A methionine sits on a strand of the target, a flagellar basal body-associated FliL family protein from Gammaproteobacteria. It offers a flexible, greasy side chain, while the backbone just beyond it offers hydrogen bonds. The binder that meets it is a 126-residue nanobody. All structures and binding effects here are computed estimates, and none has been tested in the lab.

Target sequence: YVQVRIDIMVMSQQDLSVVEHHQPLIRDAVIELLSKQTEDTLKSLSGREDLRKTLVTTLNETLLPETGKTIIADLLFTKYLYQ

Starting nanobody: DVQLVESGGGLVQAGGSLRVSCAASGRTSSIYLMGWFRQAPGKEREFVAAILWNLGRTYYADSVKGRFTISRDSAKNTVYLQMNSLKPEDTAVYYCAASGRRRGLILGSSEEYEYWGQGTQVTVSS

Predicted structure:
Amino acid sequence: YVQVRIDIMVMSQQDLSVVEHHQPLIRDAVIELLSKQTEDTLKSLSGREDLRKTLVTTLNETLLPETGKTIIADLLFTKYLYQ
Amino acid sequence: DVQLVESGGGLVQAGGSLRVSCAASGRTSSIYLMGWFRQAPGKEREFVAAILWNLGRTYYADSVKGRFTISRDSAKNTVYLQMNSLKPEDTAVYYCAASGRRRGLILGSSEEYEYWGQGTQVTVSS
Repeated sequence: YVQVRIDIMVMSQQDLSVVEHHQPLIRDAVIELLSKQTEDTLKSLSGREDLRKTLVTTLNETLLPETGKTIIADLLFTKYLYQ
Repeated sequence: DVQLVESGGGLVQAGGSLRVSCAASGRTSSIYLMGWFRQAPGKEREFVAAILWNLGRTYYADSVKGRFTISRDSAKNTVYLQMNSLKPEDTAVYYCAASGRRRGLILGSSEEYEYWGQGTQVTVSS
């Protein structure tokens, strides 16, 4: 299994409030995307970068119906443990 | 503490280019995020660009995407803002800003930046 903690970067306080309001939706989307990744992707440095980029795209797509715009500027893995 | 000194501002014709620089000194090893804000007279300070110091990832306000490029020289503890295709609405005092903590999660909020320079004037004539 993998343990992941992410920090989400936004441009404004309003965008942060939207992210905080939708945390369950965001968490579910993160879990779903992680469940689709191969072991090789999760273990490699290049795979982590691809995952980060895909997460940003996926989360923005997930939030688009609720927000009408792209609000997530980037994200950072603050914990990433694979066992 | 960290000290930031901007340079390179000036007067330029619309459509022209200008590069401003920000040299950091002091306890620079703690810098996490550096960026640029600008303020026109009578307006609020607005975000322009930022760079994650160690990772080199860059972020831009929509109004400057494709025209401005932020970069860094880590050996000199300096960030640069290359401004191309300048417009009169780019006229402002440009401030360098830095944060030494993960408080840069709100990239466009000036309150997330701990250290500020004195500013350098950029004037774009029509």

Numbering runs sequentially along each chain, with no antibody scheme. That methionine is target Met9. The binder's CDR3 loop runs alongside it, with Leu105 and Leu107 making backbone hydrogen bonds to target Val10, and Gly108 to target Met11. From CDR2, Tyr59 touches target Met9 and Asp74, while Arg57 forms salt bridges with target Glu49 and Asp74.

Each round makes replacements in the binder and compares the result with the current lead, initially this starting design.

## Round 1: Positions 59, 105 and 108

Tyr59Met, Leu105Ile and Gly108Ala together badly hurt predicted binding. The variant has no reliable docked structure, so its contacts are unknown. Methionine lacks the hydroxyl that lets Tyr59 hydrogen-bond to target Asp74, a possible cause, though the three replacements cannot be separated.

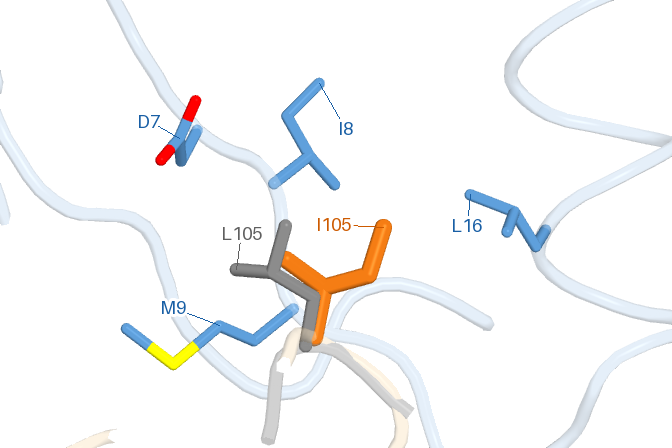
Leu105Ile near target Asp7, Ile8 and Met9, with the old side chain gray, the new one orange and target residues blue. In every panel, a dashed line is a polar contact in that particular model; only those that persist from model to model count as bonds in the text.

## Round 2: Moving a tyrosine

Introduced into the lead, Leu55Val, Tyr59Asn and Leu107Tyr are expected to impair binding severely. Tyr107 keeps leucine's contacts and adds packing against target Val10 and Ala73. However, the short Asn59 gives up target Met9 and Asp74, merely grazing Ala73, and Val55 loses a faint touch on target Leu76. Binder Arg57 also lets go of target Glu49 and Arg52. The CDR2 losses probably outweigh the extra packing.

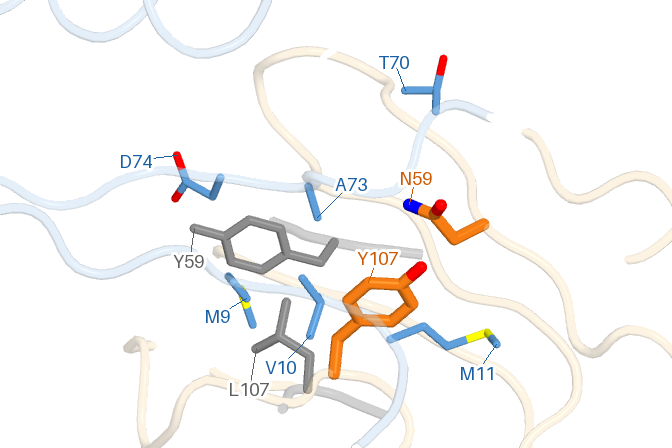
Leu107Tyr and Tyr59Asn with target Met9, Met11, Ala73 and Asp74.

## Round 3: Two arginines and a leucine

The Arg57Val, Arg102Asn, Leu105Val variant is modeled to bind far less tightly than the current lead. No dependable complex emerges. Arg102 only brushes the target in the lead, so the likelier problem is Val57, which cannot form salt bridges with target Glu49 and Asp74.

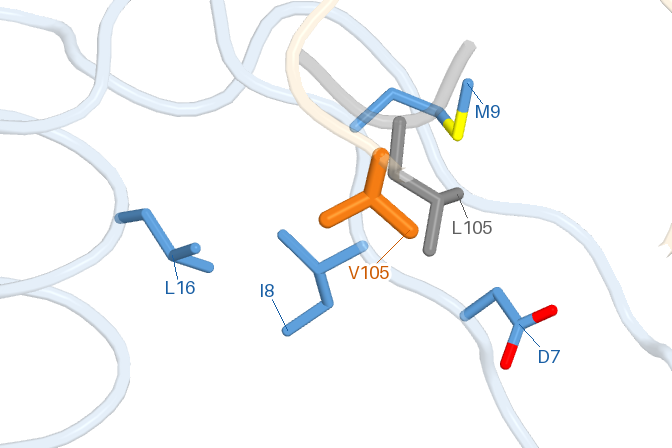
Leu105Val beside target Asp7, Ile8 and Met9.

## Round 4: Three neighbors in CDR3

Leu105Lys, Ile106Pro and Leu107Val hurt computed binding. Lysine might seem a match for target Asp7, but Lys105 makes no lasting contact and loses the backbone bond to target Val10. Pro106 trades target Gln13 for Met11, which the shorter Val107 no longer reaches. Added packing by binder Arg57, Tyr59 and Arg102 apparently fails to compensate.

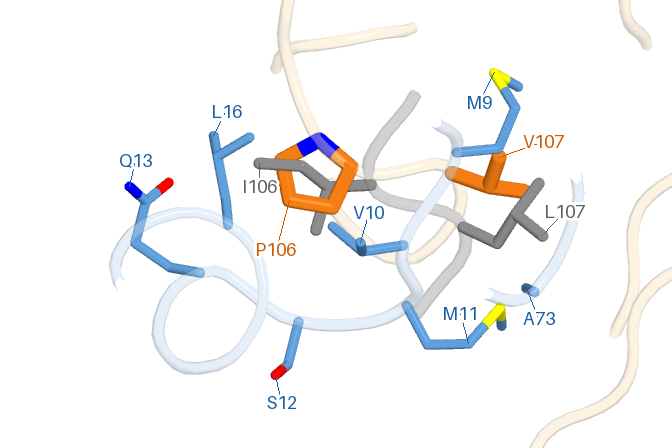
Ile106Pro and Leu107Val along target Met9 to Gln13, with Leu16.

## Round 5: Positions 102, 107 and 108

In this binder, Arg102Gly, Leu107Met and Gly108Ser sharply impair predicted binding. Ser108 adds a hydrogen bond to the backbone of target Met11, and binder Arg57 gains packing on target Asp74. Meanwhile, Met107 stops packing on target Met11, and Gly102 loses light contact with target Asp7 and Thr78. These modest changes do not readily explain so large a drop.

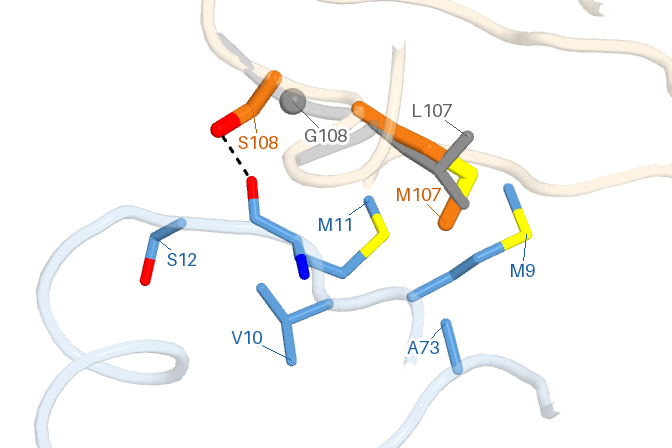
Leu107Met and Gly108Ser around target Met9, Val10 and Met11.

## Round 6: Two glycines and a leucine

The complex with Gly104Met, Leu105Asn and Gly108Asp is predicted to be weaker than the current lead's. Met104 finds no stable partner. Asn105 keeps its backbone bond but stops packing on target Asp7, while Asp108 gains packing on target Met11 and Ser12. Holding a charge against methionine may be costly, as may losing glycine's backbone freedom.

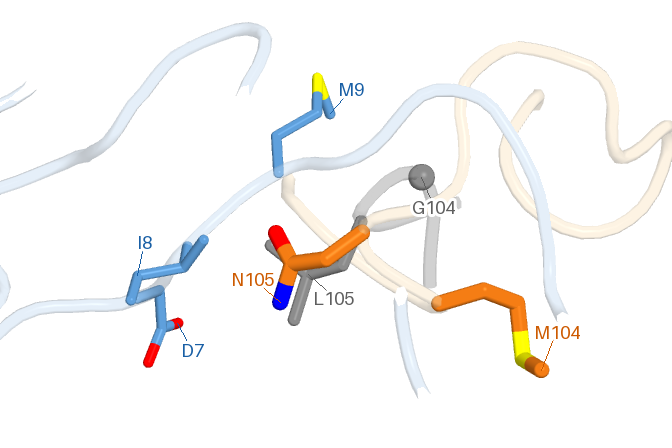
Leu105Asn and Gly104Met near target Asp7, Ile8 and Met9.

## Round 7: Rearranging charges

Modeling Arg57Glu, Tyr59Lys and Arg102Tyr shows a large loss of binding, with no trustworthy placement on the target. In the lead's arrangement, Glu57 would face target Glu49 and Asp74, turning attraction into repulsion. Lys59 would also remove the ring that rests on target Met9.

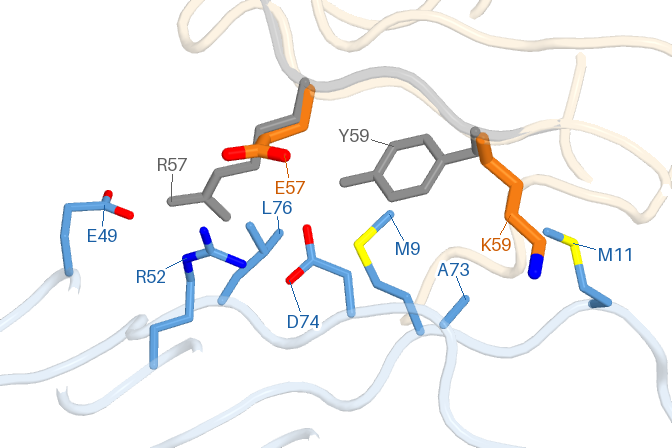
Arg57Glu and Tyr59Lys, overlaid on the earlier pose, with target Met9, Glu49, Arg52 and Asp74.

## Round 8: Positions 52, 105 and 109

Leu52Tyr, Leu105Met and Ser109Asp are expected to impair binding greatly. The docking is too uncertain to read. In the lead, binder Leu52 lightly touches target Met9 and Leu76, and Ser109 skims target Met11. A bulky ring or a new charge might fit poorly there.

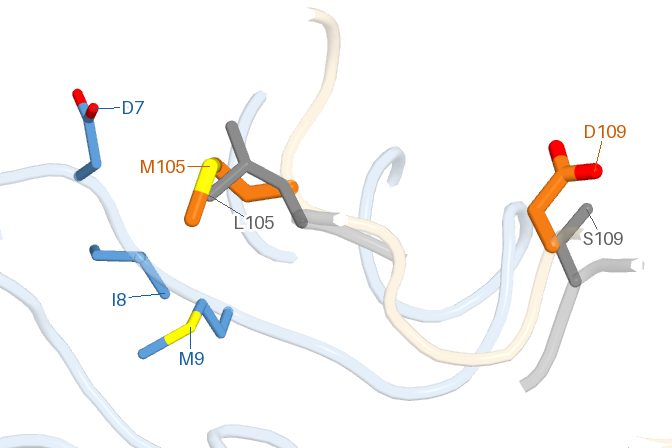
Leu105Met next to target Asp7, Ile8 and Met9.

## Round 9: A glutamate and two tryptophans

The Arg57Glu, Leu107Trp, Ser109Trp variant is predicted to bind much less tightly, and it settles into no convincing pose. Besides repeating the charge reversal, it may crowd the space around target Met9 and Met11 with large rings.

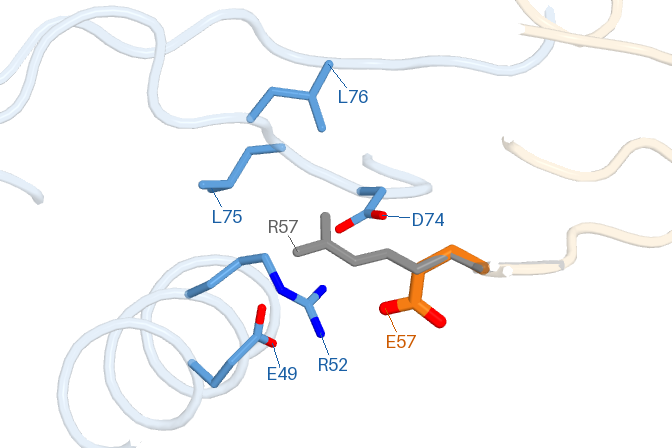
Arg57Glu, overlaid on the earlier pose, among target Glu49, Arg52 and Asp74.

## Round 10: Positions 32, 57 and 105

Tyr32Ser, Arg57Asp and Leu105Phe hurt modeled binding heavily, leaving no credible complex. Asp57 could in principle pair with target Arg52, but it would also approach target Glu49 and Asp74. Together with the glutamate rounds, this suggests the patch prefers a positive partner.

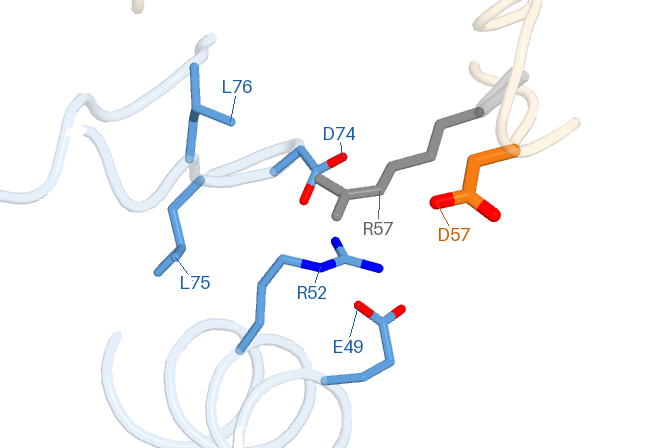
Arg57Asp with target Glu49, Arg52 and Asp74.

## Round 11: Branched side chains

Leu52Ile, Leu105Thr and Gly108Leu strongly impair computed binding. The variant's placement is unreliable, so any explanation is tentative. Binder Gly108 lies close enough to target Met11 for a backbone hydrogen bond, and leucine may be hard to accommodate there.

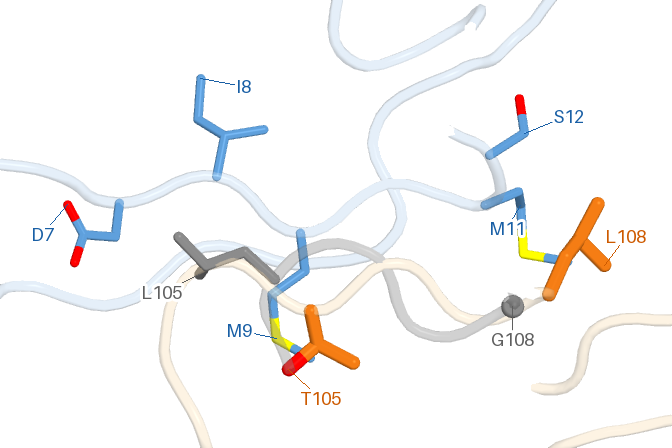
Leu105Thr and Gly108Leu by target Asp7, Met9, Met11 and Ser12.

## Round 12: Positions 32, 106 and 114

The Tyr32Phe, Ile106Val, Glu114Ala variant is predicted to bind more tightly, and it becomes the current lead. In CDR1, Tyr32 only grazes target Leu76, whereas Phe32 packs against it, plausibly because a ring without a hydroxyl suits that nonpolar neighbor. Val106 retains isoleucine's contacts with target Val10, Ser12, Gln13 and Leu16. Position 114 has no steady contact before or after. Phe32 is the most visible change, but the gain belongs to the trio.

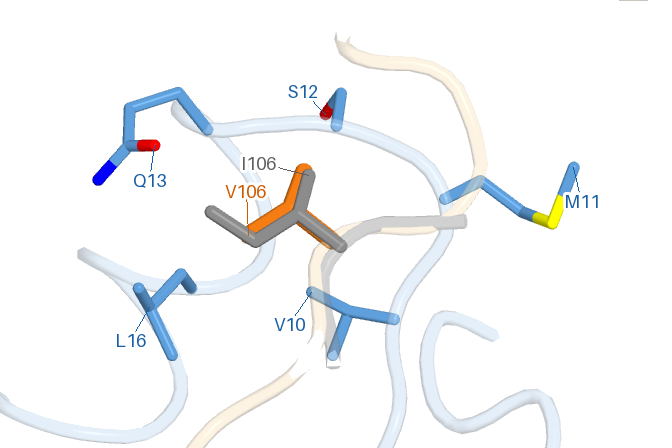
Ile106Val against target Val10, Ser12, Gln13 and Leu16.

## Round 13: Positions 32, 54 and 103

Phe32Tyr, Asn54Ser and Arg103Asp hurt predicted binding relative to the new lead. Restoring the hydroxyl reduces the packing on target Leu76 to a graze again. Asp103 removes a like-charge encounter with target Arg5 but gains no stable contact, and position 54 has none either way. The result fits a preference for Phe32 without isolating it.

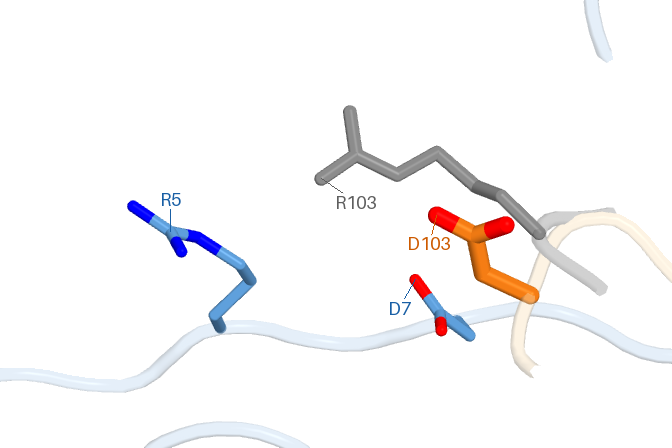
Arg103Asp near target Arg5 and Asp7.

## Round 14: Hydrophobic exchanges

Phe32Leu, Leu52Ile and Leu105Phe are expected to impair binding substantially. Binder Ile52 and Phe105 both gain packing on target Met9, with Phe105 also reaching target Asp7 and Arg57 packing on target Asp74. But Leu32 loses target Leu76, and binder Tyr59 comes off Met9. The new groups may be displacing a more useful contact.

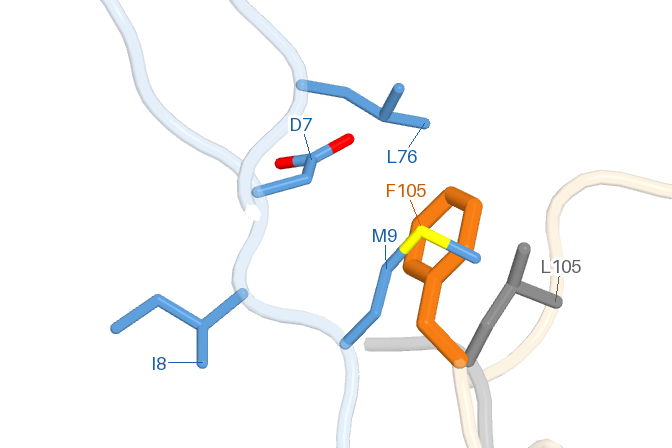
Leu105Phe with target Asp7, Met9 and Leu76.

## Round 15: Positions 100, 105 and 112

The Gly100Arg, Leu105Ile, Glu112Thr variant is modeled to bind more tightly and takes over as the current lead. Ile105 keeps the backbone bond to target Val10 and adds packing on target Met9. Arg100 makes no steady contact, and Thr112 drops a faint one with target Gln13. Isoleucine's branched shape suits an extended backbone and may help here. The same replacement appears in round 1, a reminder that its companions matter.

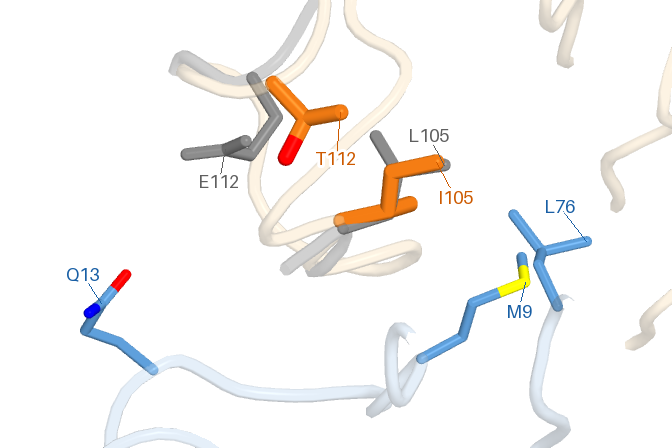
Leu105Ile and Glu112Thr with target Met9, Gln13 and Leu76.

## Round 16: Positions 55, 57 and 105

Leu55Trp, Arg57Met and Ile105Asp cause a steep fall in computed binding, and no well-defined complex remains. Methionine is long like arginine, but cannot supply its salt bridges or its hydrogen bond to the backbone of target Leu75. Asp105 would also put a charge against target Met9.

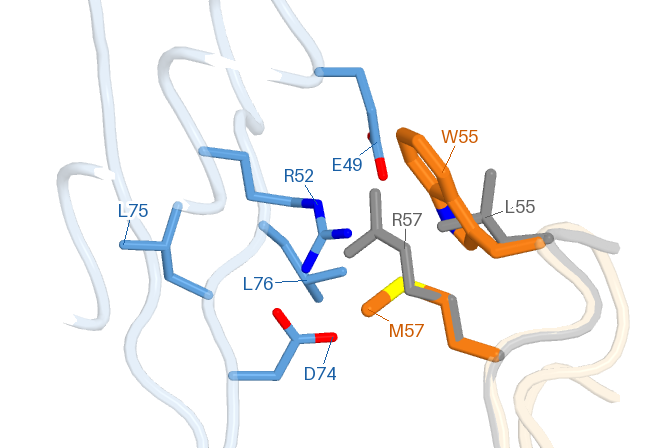
Arg57Met and Leu55Trp, overlaid on the earlier pose, near target Glu49, Asp74, Leu75 and Leu76.

## Round 17: Positions 52, 105 and 108

Leu52Phe, Ile105Lys and Gly108Leu severely impair predicted binding. The model cannot place this variant with confidence. In the lead, binder Leu52 and Ile105 both rest on target Met9, so added bulk and charge could disturb that cluster, while Leu108 may crowd target Met11.

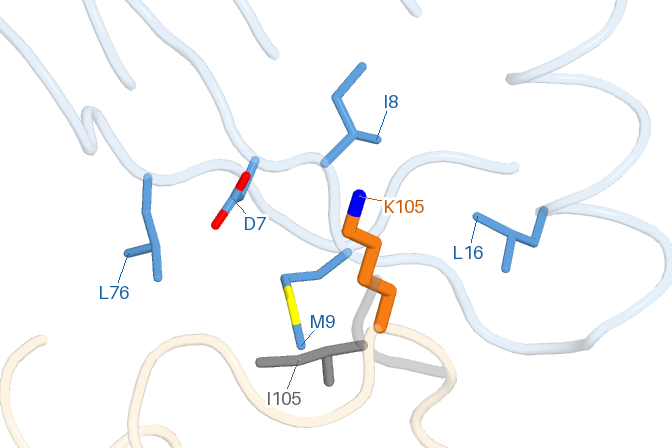
Ile105Lys beside target Asp7, Ile8 and Met9.

## Round 18: Positions 32, 59 and 107

The Phe32Ile, Tyr59Glu, Leu107Glu variant is expected to bind far less tightly than the current lead, again without a reliable pose. Glu59 would face target Asp74, and Glu107 would replace leucine's greasy contact with target Met9 and Met11. Both look unfavorable, as does losing the ring on target Leu76.

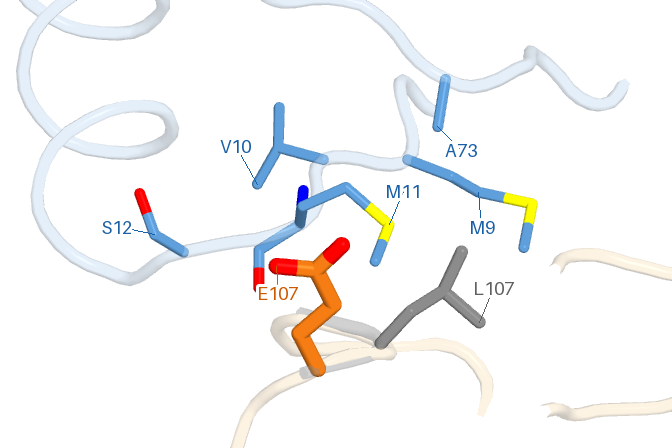
Leu107Glu, overlaid on the earlier pose, by target Met9, Val10 and Met11.

## The resulting design

The best design overall comes from round 15 and carries Tyr32Phe, Gly100Arg, Leu105Ile, Ile106Val, Glu112Thr and Glu114Ala. Its predicted binding is far better than the starting nanobody's, and its interface is modeled with confidence.

Final sequence: DVQLVESGGGLVQAGGSLRVSCAASGRTSSIFLMGWFRQAPGKEREFVAAILWNLGRTYYADSVKGRFTISRDSAKNTVYLQMNSLKPEDTAVYYCAASRRRRGIVLGSSETYAYWGQGTQVTVSS

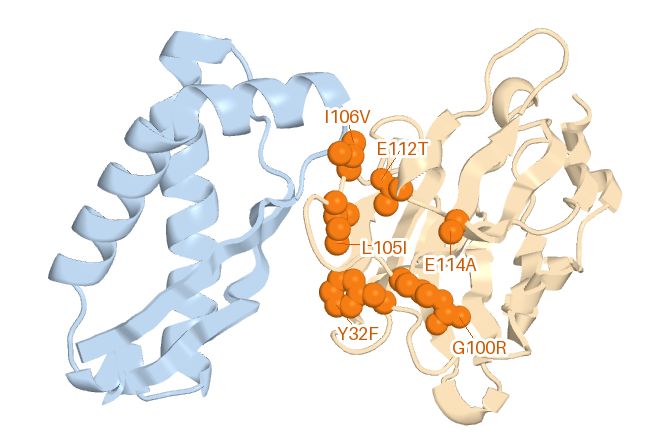
The whole final complex, with the target pale blue, the binder pale orange and side chains that differ from the start as orange spheres.

## What this target wants

The predictions favor a CDR3 that pairs its backbone with target Val10 and Met11 through binder positions 105, 107 and 108. Its preferred side chains are medium-sized and nonpolar: Ile105 on target Met9, Val106 against Val10, Ser12 and Leu16, and Leu107 across both methionines, followed by glycine at 108. Binder Leu52 and framework Phe47 add cover for target Met9 and Met11, respectively, and Phe32 supplies a nonpolar ring for target Leu76.

Around target Asp74, the models favor binder Arg57, whose long, positive side chain also reaches target Glu49, and Tyr59, which combines packing with a hydrogen bond. Binder Arg103 forms a further salt bridge with target Asp7 in the final model.

Because replacements always come in threes, individual preferences remain inferences. Still, the predictions argue against replacing binder Arg57 or Tyr59, enlarging Gly108, placing charges against the target's methionines, or adding bulk at the expense of existing contacts.